User: The target is a stress response protein-like protein: MKVLLGIGGSDDSIRALEKTVERAANAGDDLTVAIVDNPAVERSHEDIESKVEEVLDERGVDAAVRHLDGDPGSALVDLAENEGFEQLVLGGGETSPMGKIQIGNIAEFVLLNSHVTVTLVR

The starting binder is this nanobody: QVQLAETGGGLVQPGGARTLSCAASESVLSLNAMGWYRQAPGKPRELVAEIFLGGYKAYGDSLKGRFTISRDNAANTVNLQMNNLAPEDTALYYCNAILIIGGKRTEYWGQGTQVTVSS

Computed backbone of the complex, before any changes:
């Protein structure tokens, strides 16, 4: 399955990354990790990428990494549709009300603007 | 049928810069996405950069700080500015375009242009 995981670099999103990588390893999924902007997170895209590579290496999983700028919902829809992903995985936000609102807004936007299957990982 | 033609490849010294250009037979504003991929010997093809019709951009691996994609509507091209080139950037660079009509996704590829960074 061609799977896109969107993460903004919060601790919650790193937990979602770990779970999604483990599932991809077990299922043999074609995983791509998209790093999106999250102003609530002080980590740079480069720092987030380093953590992504660490998790991938620990699990022995190869995955492509994408760096997206701008509004996460719009960028993720564009990426998912134009690169032909079957599933978009979203994680994070479980530990704060603002994070929950952000993930909900992204998921709603994707569902309204794309046919891609959306999976929320908590 | 979309035809893509790459230009700008060649030999460059380490630390140098180069701009690749991709001309399309259709308006770049009628294509859902255009971008650049590269393939080094013995490696799989990988995304370098992609620009979507709405103007959002995606960059592969940590290339964002050195490589910049842009769309030139007047010239009907999509350009890749590459700076601070290193031997590991040596590859065949392909232009790619995506067209989605009625939910049907079609990919188009150029023949590629070689960029070689001397060691």
């Amino acid at each position: 399955m061609k799977v896109l995981l969107g993460i903004g670099g919060s601790d919650d999103s790193i937990r979602a990354l770990e779970k999604t990588v483990e599932r991809a390893a077990n299922a043999g999924d074609d995983l791509t990790v998209a790093i999106v902007d999250n102003p609530a997170v002080e980590r740079s895209h480069e720092d987030i990428e380093s953590k992504v590579e660490e998790v991938l290496d620990e699990r022995g999983v190869d995955a492509a990494v994408r760096h997206l700028d701008g509004d996460p919902g719009s960028a993720l829809v564009d990426l998912a549709e134009n690169e032909g992903f079957e599933q978009l995985v979203l994680g994070g936000g479980e530990t704060s009300p603002m994070g929950k609102i952000q993930i909900g807004n992204i998921a709603e936007f994707v569902l309204l603007n794309s046919h891609v299957t959306v999976t929320l990982v908590r | 049928q979309v035809q893509l033609a790459e230009t700008g490849g060649g030999l460059v010294q380490p630390g140098g810069a180069r701009t690749l250009s991709c001309a399309a037979s259709e308006s770049v504003l009628s294509l859902n996405a255009m971008g650049w991929y590269r393939q080094a010997p013995g490696k799989p093809r990988e995304l370098v950069a992609e620009i979507f019709l709405g103007g959002y951009k995606a960059y592969g691996d940590s290339l964002k700080g050195r490589f910049t994609i842009s769309r030139d509507n007047a010239a009907n091209t999509v350009n890749l500015q590459m700076n601070n080139l290193a031997p590991e950037d040596t590859a065949l660079y392909y232009c790619n375009a995506i067209l989605i009509i009625g939910g049907k996704r079609t990919e188009y590829w150029g023949q590629g242009t070689q960029v070689t960074v001397s060691s």

How does it sit on the target?

Advisor: Every structure here, and every gain, loss or tie, is a computational estimate rather than a measurement. Numbering is sequential along each chain, not by an antibody scheme.

The nanobody covers an acidic patch built from a strand, V65 to D69, and a helix, S74 to E83. Its Y59 and D61 form backbone hydrogen bonds with the strand at H67 and V65, while L47 rests against the target's R66. In CDR2, F52 lies over the helix and Y56 covers its beginning. A33 in CDR1 and R105 in CDR3 both reach the target's N82. Each mutant is compared with the template, the best design so far.

User: What does I98V do in CDR3?

Advisor: It comes out ahead in the prediction and becomes the template. Valine is a carbon shorter than isoleucine, but both only graze the target's N82. The binder's E50 gains contact with the target's E83, though that hardly explains the improvement.

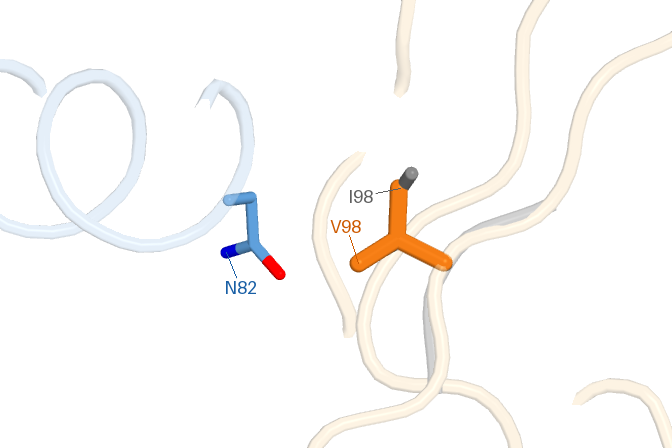
I98V beside the target's N82, with the old side chain gray, the new one orange and the target blue. The close-ups each come from a single predicted structure, whose polar contacts are dashed; the description keeps to bonds found in a majority of the models.

User: And E50Y/Y59A/R105E?

Advisor: This mutant scores far below the template, with no reliable placement on the target. In the template, R105 hydrogen bonds to the backbone of the target's N82 and lies against E83 and G84. Glutamate cannot donate that bond and may be repelled by E83. However, removing Y59's ring or adding one at 50 could also be responsible.

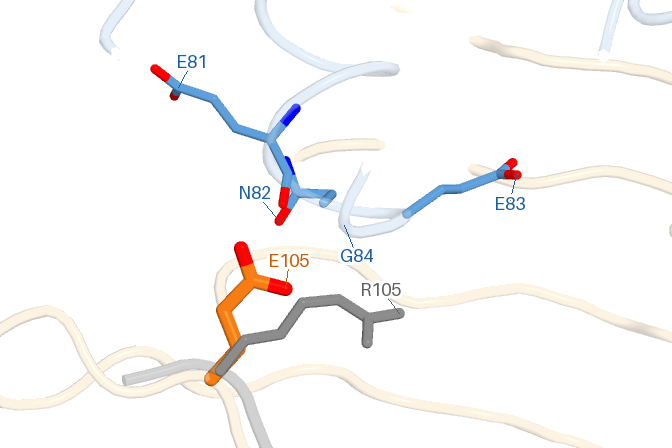
R105E laid onto the template's pose, near the target's E81, N82, E83 and G84.

User: What about A33G?

Advisor: It scores level with the template and is not kept. Alanine touches the target's N82, whereas glycine, lacking a side chain, hydrogen bonds to it through the backbone. R105 meanwhile stops resting against N82, so the changes may cancel.

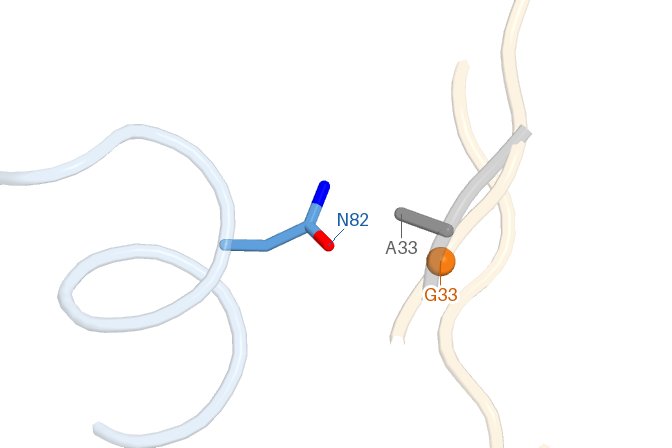
A33G next to the target's N82.

User: How does A33Q/F52V/R105F fare?

Advisor: It is computed to be strongly unfavorable, and its binding position is uncertain. Glutamine may crowd the target's N82, valine offers less surface than F52 to D78, L79 and N82, and phenylalanine lacks R105's charge and hydrogen bond donors. Their separate costs are unknown.

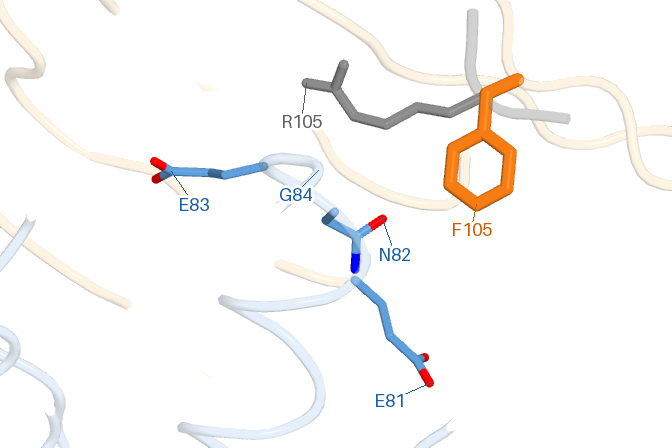
R105F superimposed on the template's pose, with the target's E81, N82, E83 and G84.

User: What happens with A33G/M34V/Y59F?

Advisor: The combination is expected to enhance affinity, and all three edits enter the template. G33 again hydrogen bonds to the target's N82, and now the binder's E50 does too. F59 keeps the backbone bond to H67, which needs no tyrosine hydroxyl, and neither residue at 34 makes steady target contact. D61 loses its bond to V65, and R105 no longer leans on N82. Since A33G alone is neutral, the gain presumably involves the other edits or their interplay with it.

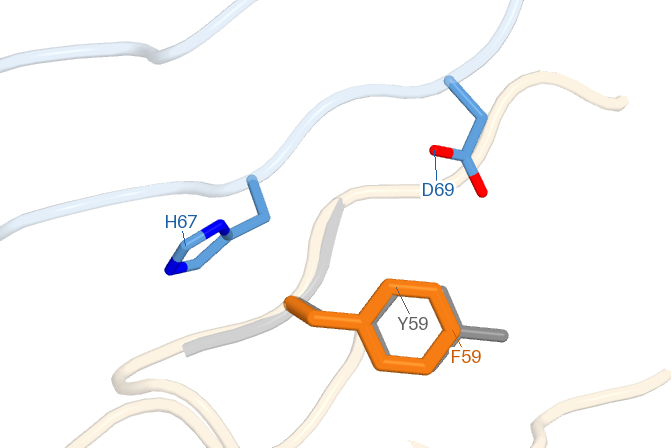
Y59F beside the target's H67 and D69.

User: What if three side chains grow, with G33Y/F59W/V98L?

Advisor: The mutant comes out far behind in the prediction, without a dependable pose. In the template, G33 and V98 both sit against the target's N82, so extra bulk may obstruct it. Tryptophan might also disturb the backbone pairing with H67.

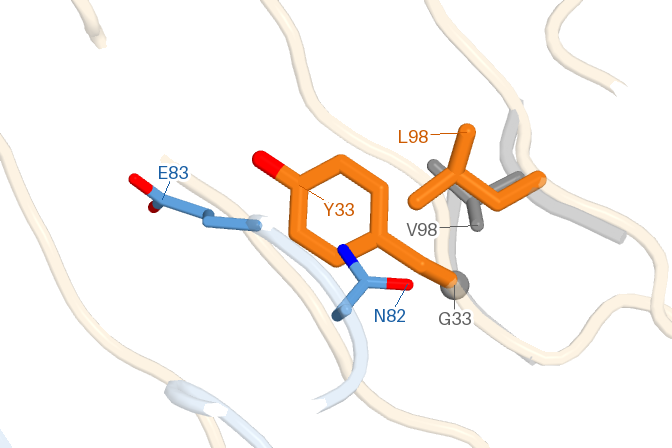
V98L and G33Y laid onto the template's pose, near the target's N82 and E83.

User: And G33Y alone?

Advisor: It scores far below the template, again with no trustworthy placement, so this edit is enough for a large predicted loss. Glycine lets the binder's backbone approach the target's N82, and a tyrosine ring probably has no room there.

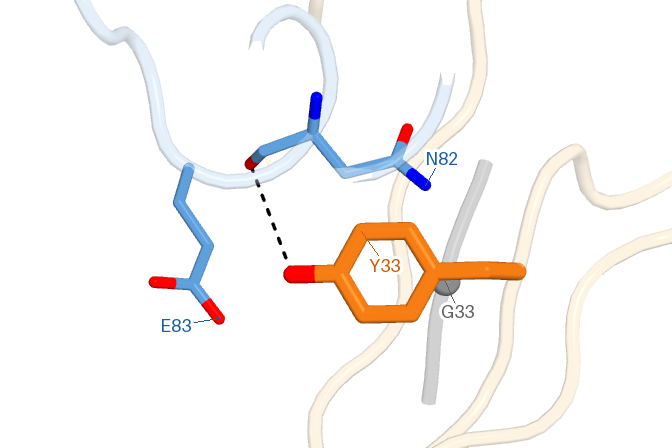
G33Y with the target's N82 and E83.

User: What does K57L do in CDR2?

Advisor: It is expected to reduce affinity sharply, and no convincing pose emerges. K57 only brushes the target's H67, L68 and D69, so its contacts do not explain the size of the loss. Its positive charge may suit the acidic surroundings, or leucine may unsettle this stretch of CDR2.

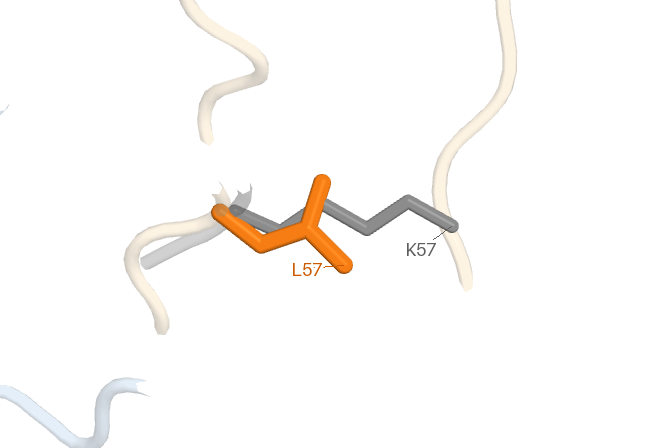
K57L on the template's pose, with no target residue close enough to draw.

User: How about N32T/F52I/Y56N?

Advisor: This set is computed to be strongly unfavorable and is dropped. T32, like N32, skims the target's N82, and I52 reaches the same D78, L79 and N82 as F52. N56 replaces the ring's contacts with G70, D71 and S74 by hydrogen bonds to S74, D78 and the backbone of D71, while still touching A75. K57 and D61 gain backbone bonds to the strand, though S62 loses one to E49. These contacts do not account for the drop, but branched isoleucine may fit the helix less well than a flat ring.

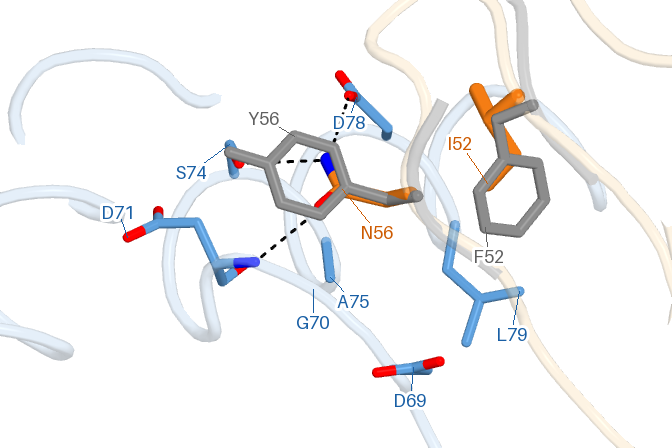
Y56N and F52I among the target's D69, G70, D71, S74, A75, D78 and L79.

User: And Y56N/F59Y/K104A?

Advisor: This mutant scores above the template and replaces it. N56 makes the same hydrogen bonds to the target's D71, S74 and D78, where a small amide can serve as both donor and acceptor. Y59 retains its backbone bond to H67, and K57 and D61 extend the pairing to D69 and V65. E50's bond to N82 and S62's backbone bond to E49 disappear. Position 104 has no steady target contact either way.

N56 is a plausible contributor, though it is not isolated. Its presence here suggests that the previous mutant's loss involves N32T or F52I.

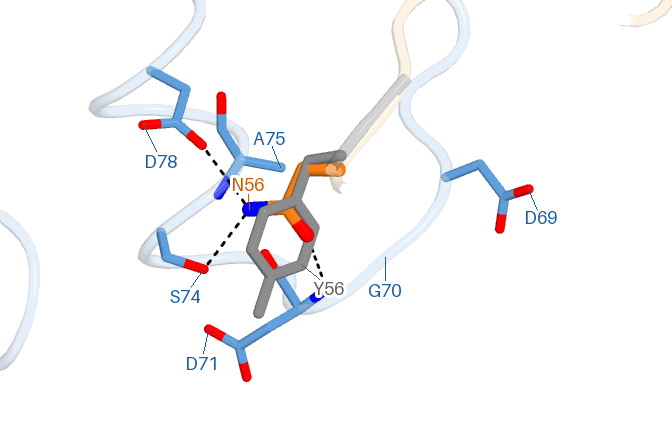
Y56N with the target's D69, G70, D71, S74, A75 and D78.

User: What is the effect of A58I/Y59F/V98I?

Advisor: It comes out behind in the prediction, so the template stays. I58 settles against the target's L68 and L79, which alanine scarcely reaches, and F59 adds contact with D69. But I98 only grazes N82, G33 loses its bond to that residue, and the binder's I100 shifts from E81 to N82. The added bulk may displace the binder enough to outweigh its new hydrophobic contacts.

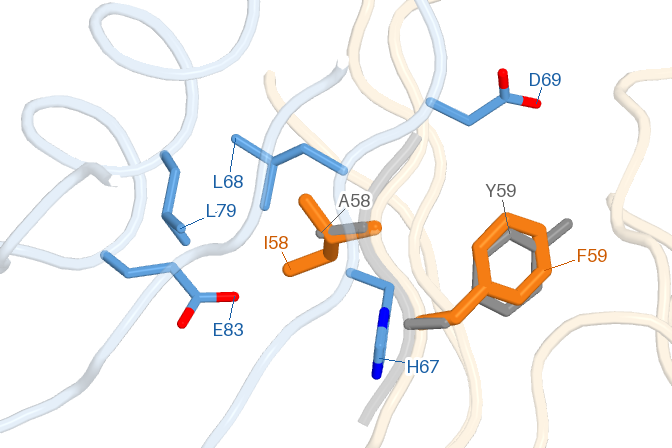
Y59F and A58I near the target's H67, L68, D69, L79 and E83.

User: What about N56D/Y59T/V98S?

Advisor: It is expected to reduce affinity greatly, and the binder's placement becomes doubtful. Aspartate resembles N56 in shape but loses the amide donor and brings negative charge near the target's D71 and D78. That is a likely penalty, although removing Y59's ring and V98's nonpolar surface could matter too.

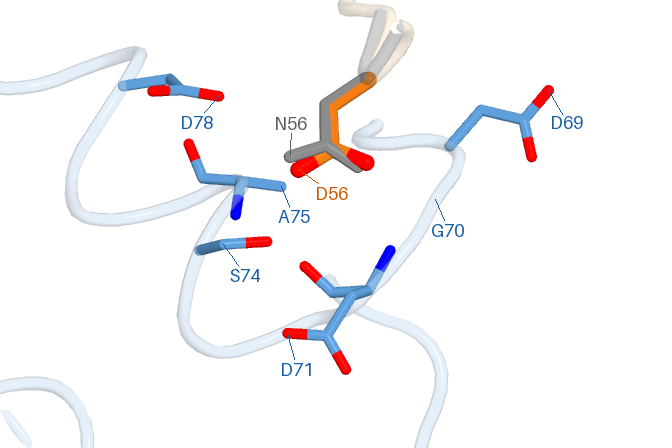
N56D overlaid on the template's pose, with the target's D69, G70, D71, S74, A75 and D78.

User: How does E50R/F52L/R105N do?

Advisor: It scores far below the template and has no credible pose. E50 lies against the target's E83, so reversing its charge looks reasonable on paper. But the mutant also removes F52's ring and shortens R105, probably beyond reach of the N82 backbone. The effect of E50R itself remains unknown.

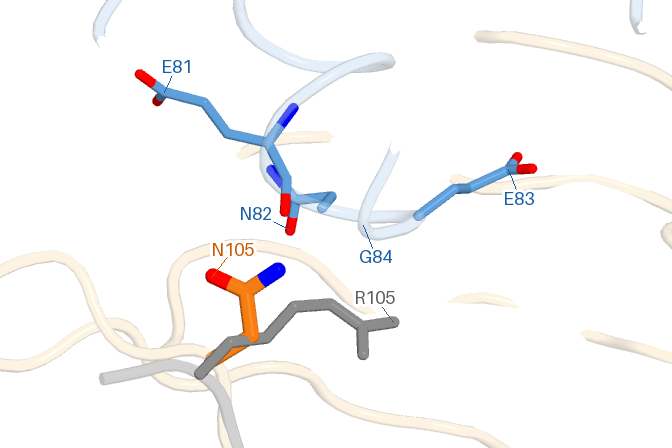
R105N placed on the template's pose, beside the target's E81, N82, E83 and G84.

User: What if G33A/N56Y/V98I restores three starting residues?

Advisor: That is computed to be strongly unfavorable. A33 has no steady contact in place of glycine's bond to the target's N82, and I98 only skims that residue. Y56 covers G70, D71, S74 and A75 again but gives up the asparagine's hydrogen bonds. M34V and K104A remain, so they appear insufficient to sustain the gains by themselves.

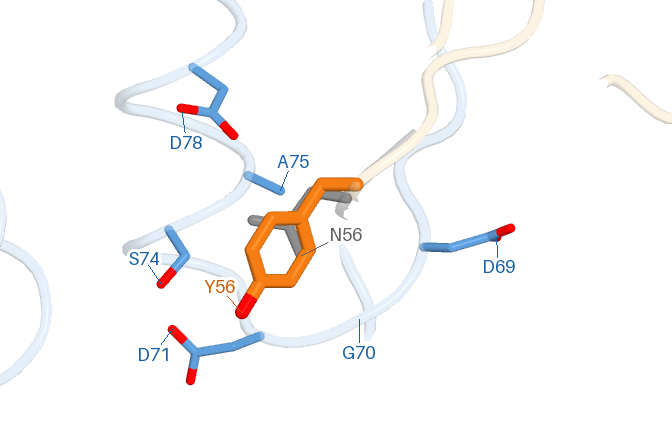
N56Y among the target's D69, G70, D71, S74, A75 and D78.

User: And G33S/F52L/N56V?

Advisor: The mutant comes out well behind in the prediction. S33 loses the backbone bond to the target's N82, and L52 touches D78 and L79 without reaching N82. V56 contacts A75 and bonds to D78 through its backbone, but cannot replace the amide's bonds to D71 and S74. The binder's N32 gains a hydrogen bond to N82 and E50 a salt bridge with R66, apparently too little to compensate.

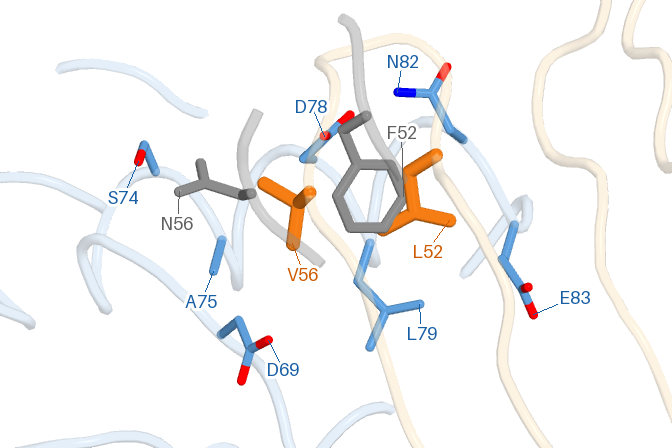
N56V and F52L with the target's D69, S74, A75, D78, L79, N82 and E83.

User: What does F52D do by itself?

Advisor: It is expected to reduce affinity severely, leaving no well-defined pose. The ring spans the target's D78, L79 and N82. Aspartate probably leaves the hydrophobic L79 poorly covered while putting like charge beside D78.

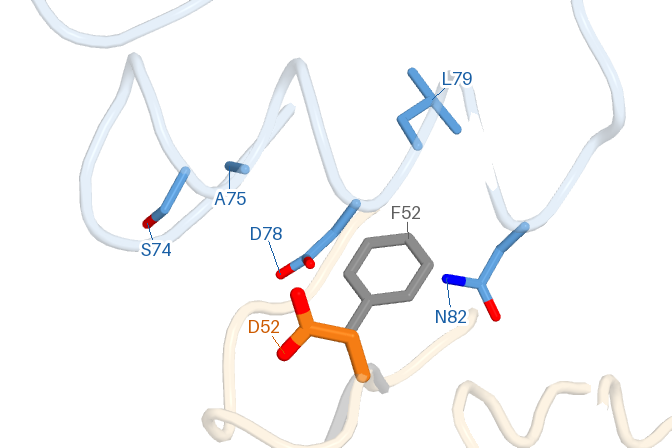
F52D laid onto the template's pose, near the target's S74, A75, D78, L79 and N82.

User: How about N32L/N56Y/K57N?

Advisor: It scores far below the template, with an unreliable placement. The edits remove a polar group near the target's N82, the amide that bonds to D71, S74 and D78, and the lysine whose backbone pairs with D69. This is consistent with the K57L result, but no single edit can be blamed.

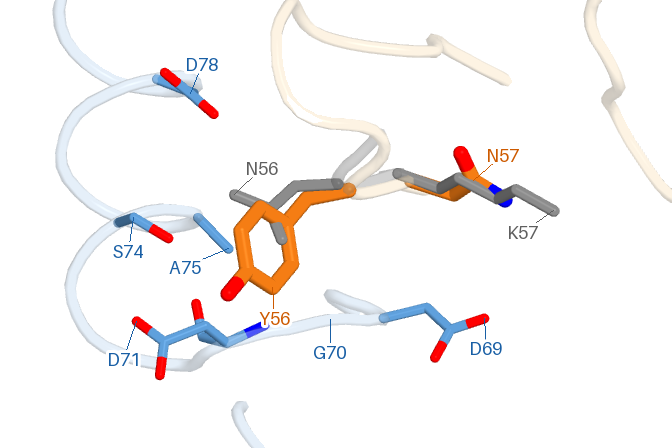
N56Y and K57N on the template's pose, with the target's D69, G70, D71, S74, A75 and D78.

User: And V98I alone?

Advisor: It comes out about even in the prediction, so valine stays. Both side chains rest against the target's N82. Valine's earlier advantage thus seems to depend on its surroundings, and V98I alone does not explain the losses in the combinations containing it.

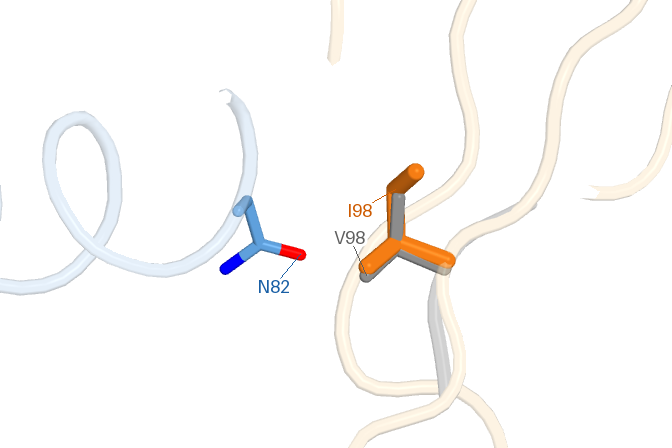
V98I beside the target's N82.

User: Which design is best overall?

Advisor: The one carrying A33G/M34V/Y56N/I98V/K104A, with Y59 back as it began. It scores far above the starting design and has a confidently predicted interface.

Its sequence is: QVQLAETGGGLVQPGGARTLSCAASESVLSLNGVGWYRQAPGKPRELVAEIFLGGNKAYGDSLKGRFTISRDNAANTVNLQMNNLAPEDTALYYCNAVLIIGGARTEYWGQGTQVTVSS

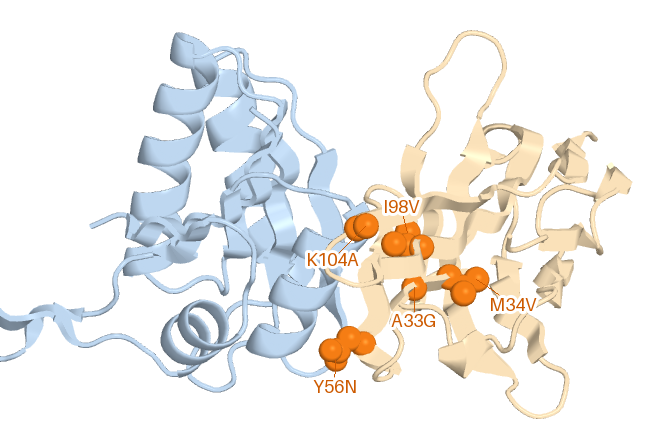
The final complex, with the target pale blue, the binder pale orange and side chains that differ from the start as orange spheres.

User: What does this target want from a binder?

Advisor: The predictions favor a binder that pairs with the exposed strand and fits closely along the neighboring helix. The binder's K57, Y59 and D61 make backbone hydrogen bonds to the target's D69, H67 and V65. Lysine is preferred over leucine at 57, and either tyrosine or phenylalanine serves at 59.

Along the helix, the best design has phenylalanine at 52 over the target's D78, L79 and N82, and a small neutral amide at 56 for D71, S74 and D78. Around the target's N82, the predictions favor a very small residue at 33, with glycine allowing a backbone bond, and valine or isoleucine at 98. Arginine at 105 supplies a long, positive donor at the acidic end of the helix, although it is only ever replaced alongside other edits.

The clearest things to avoid, each shown by a single edit, are a bulky ring at 33, an acid at 52 and leucine at 57. Combined edits also caution against acids at 56 or 105, aliphatic replacements for F52 and extra bulk at 58, even where they add contacts.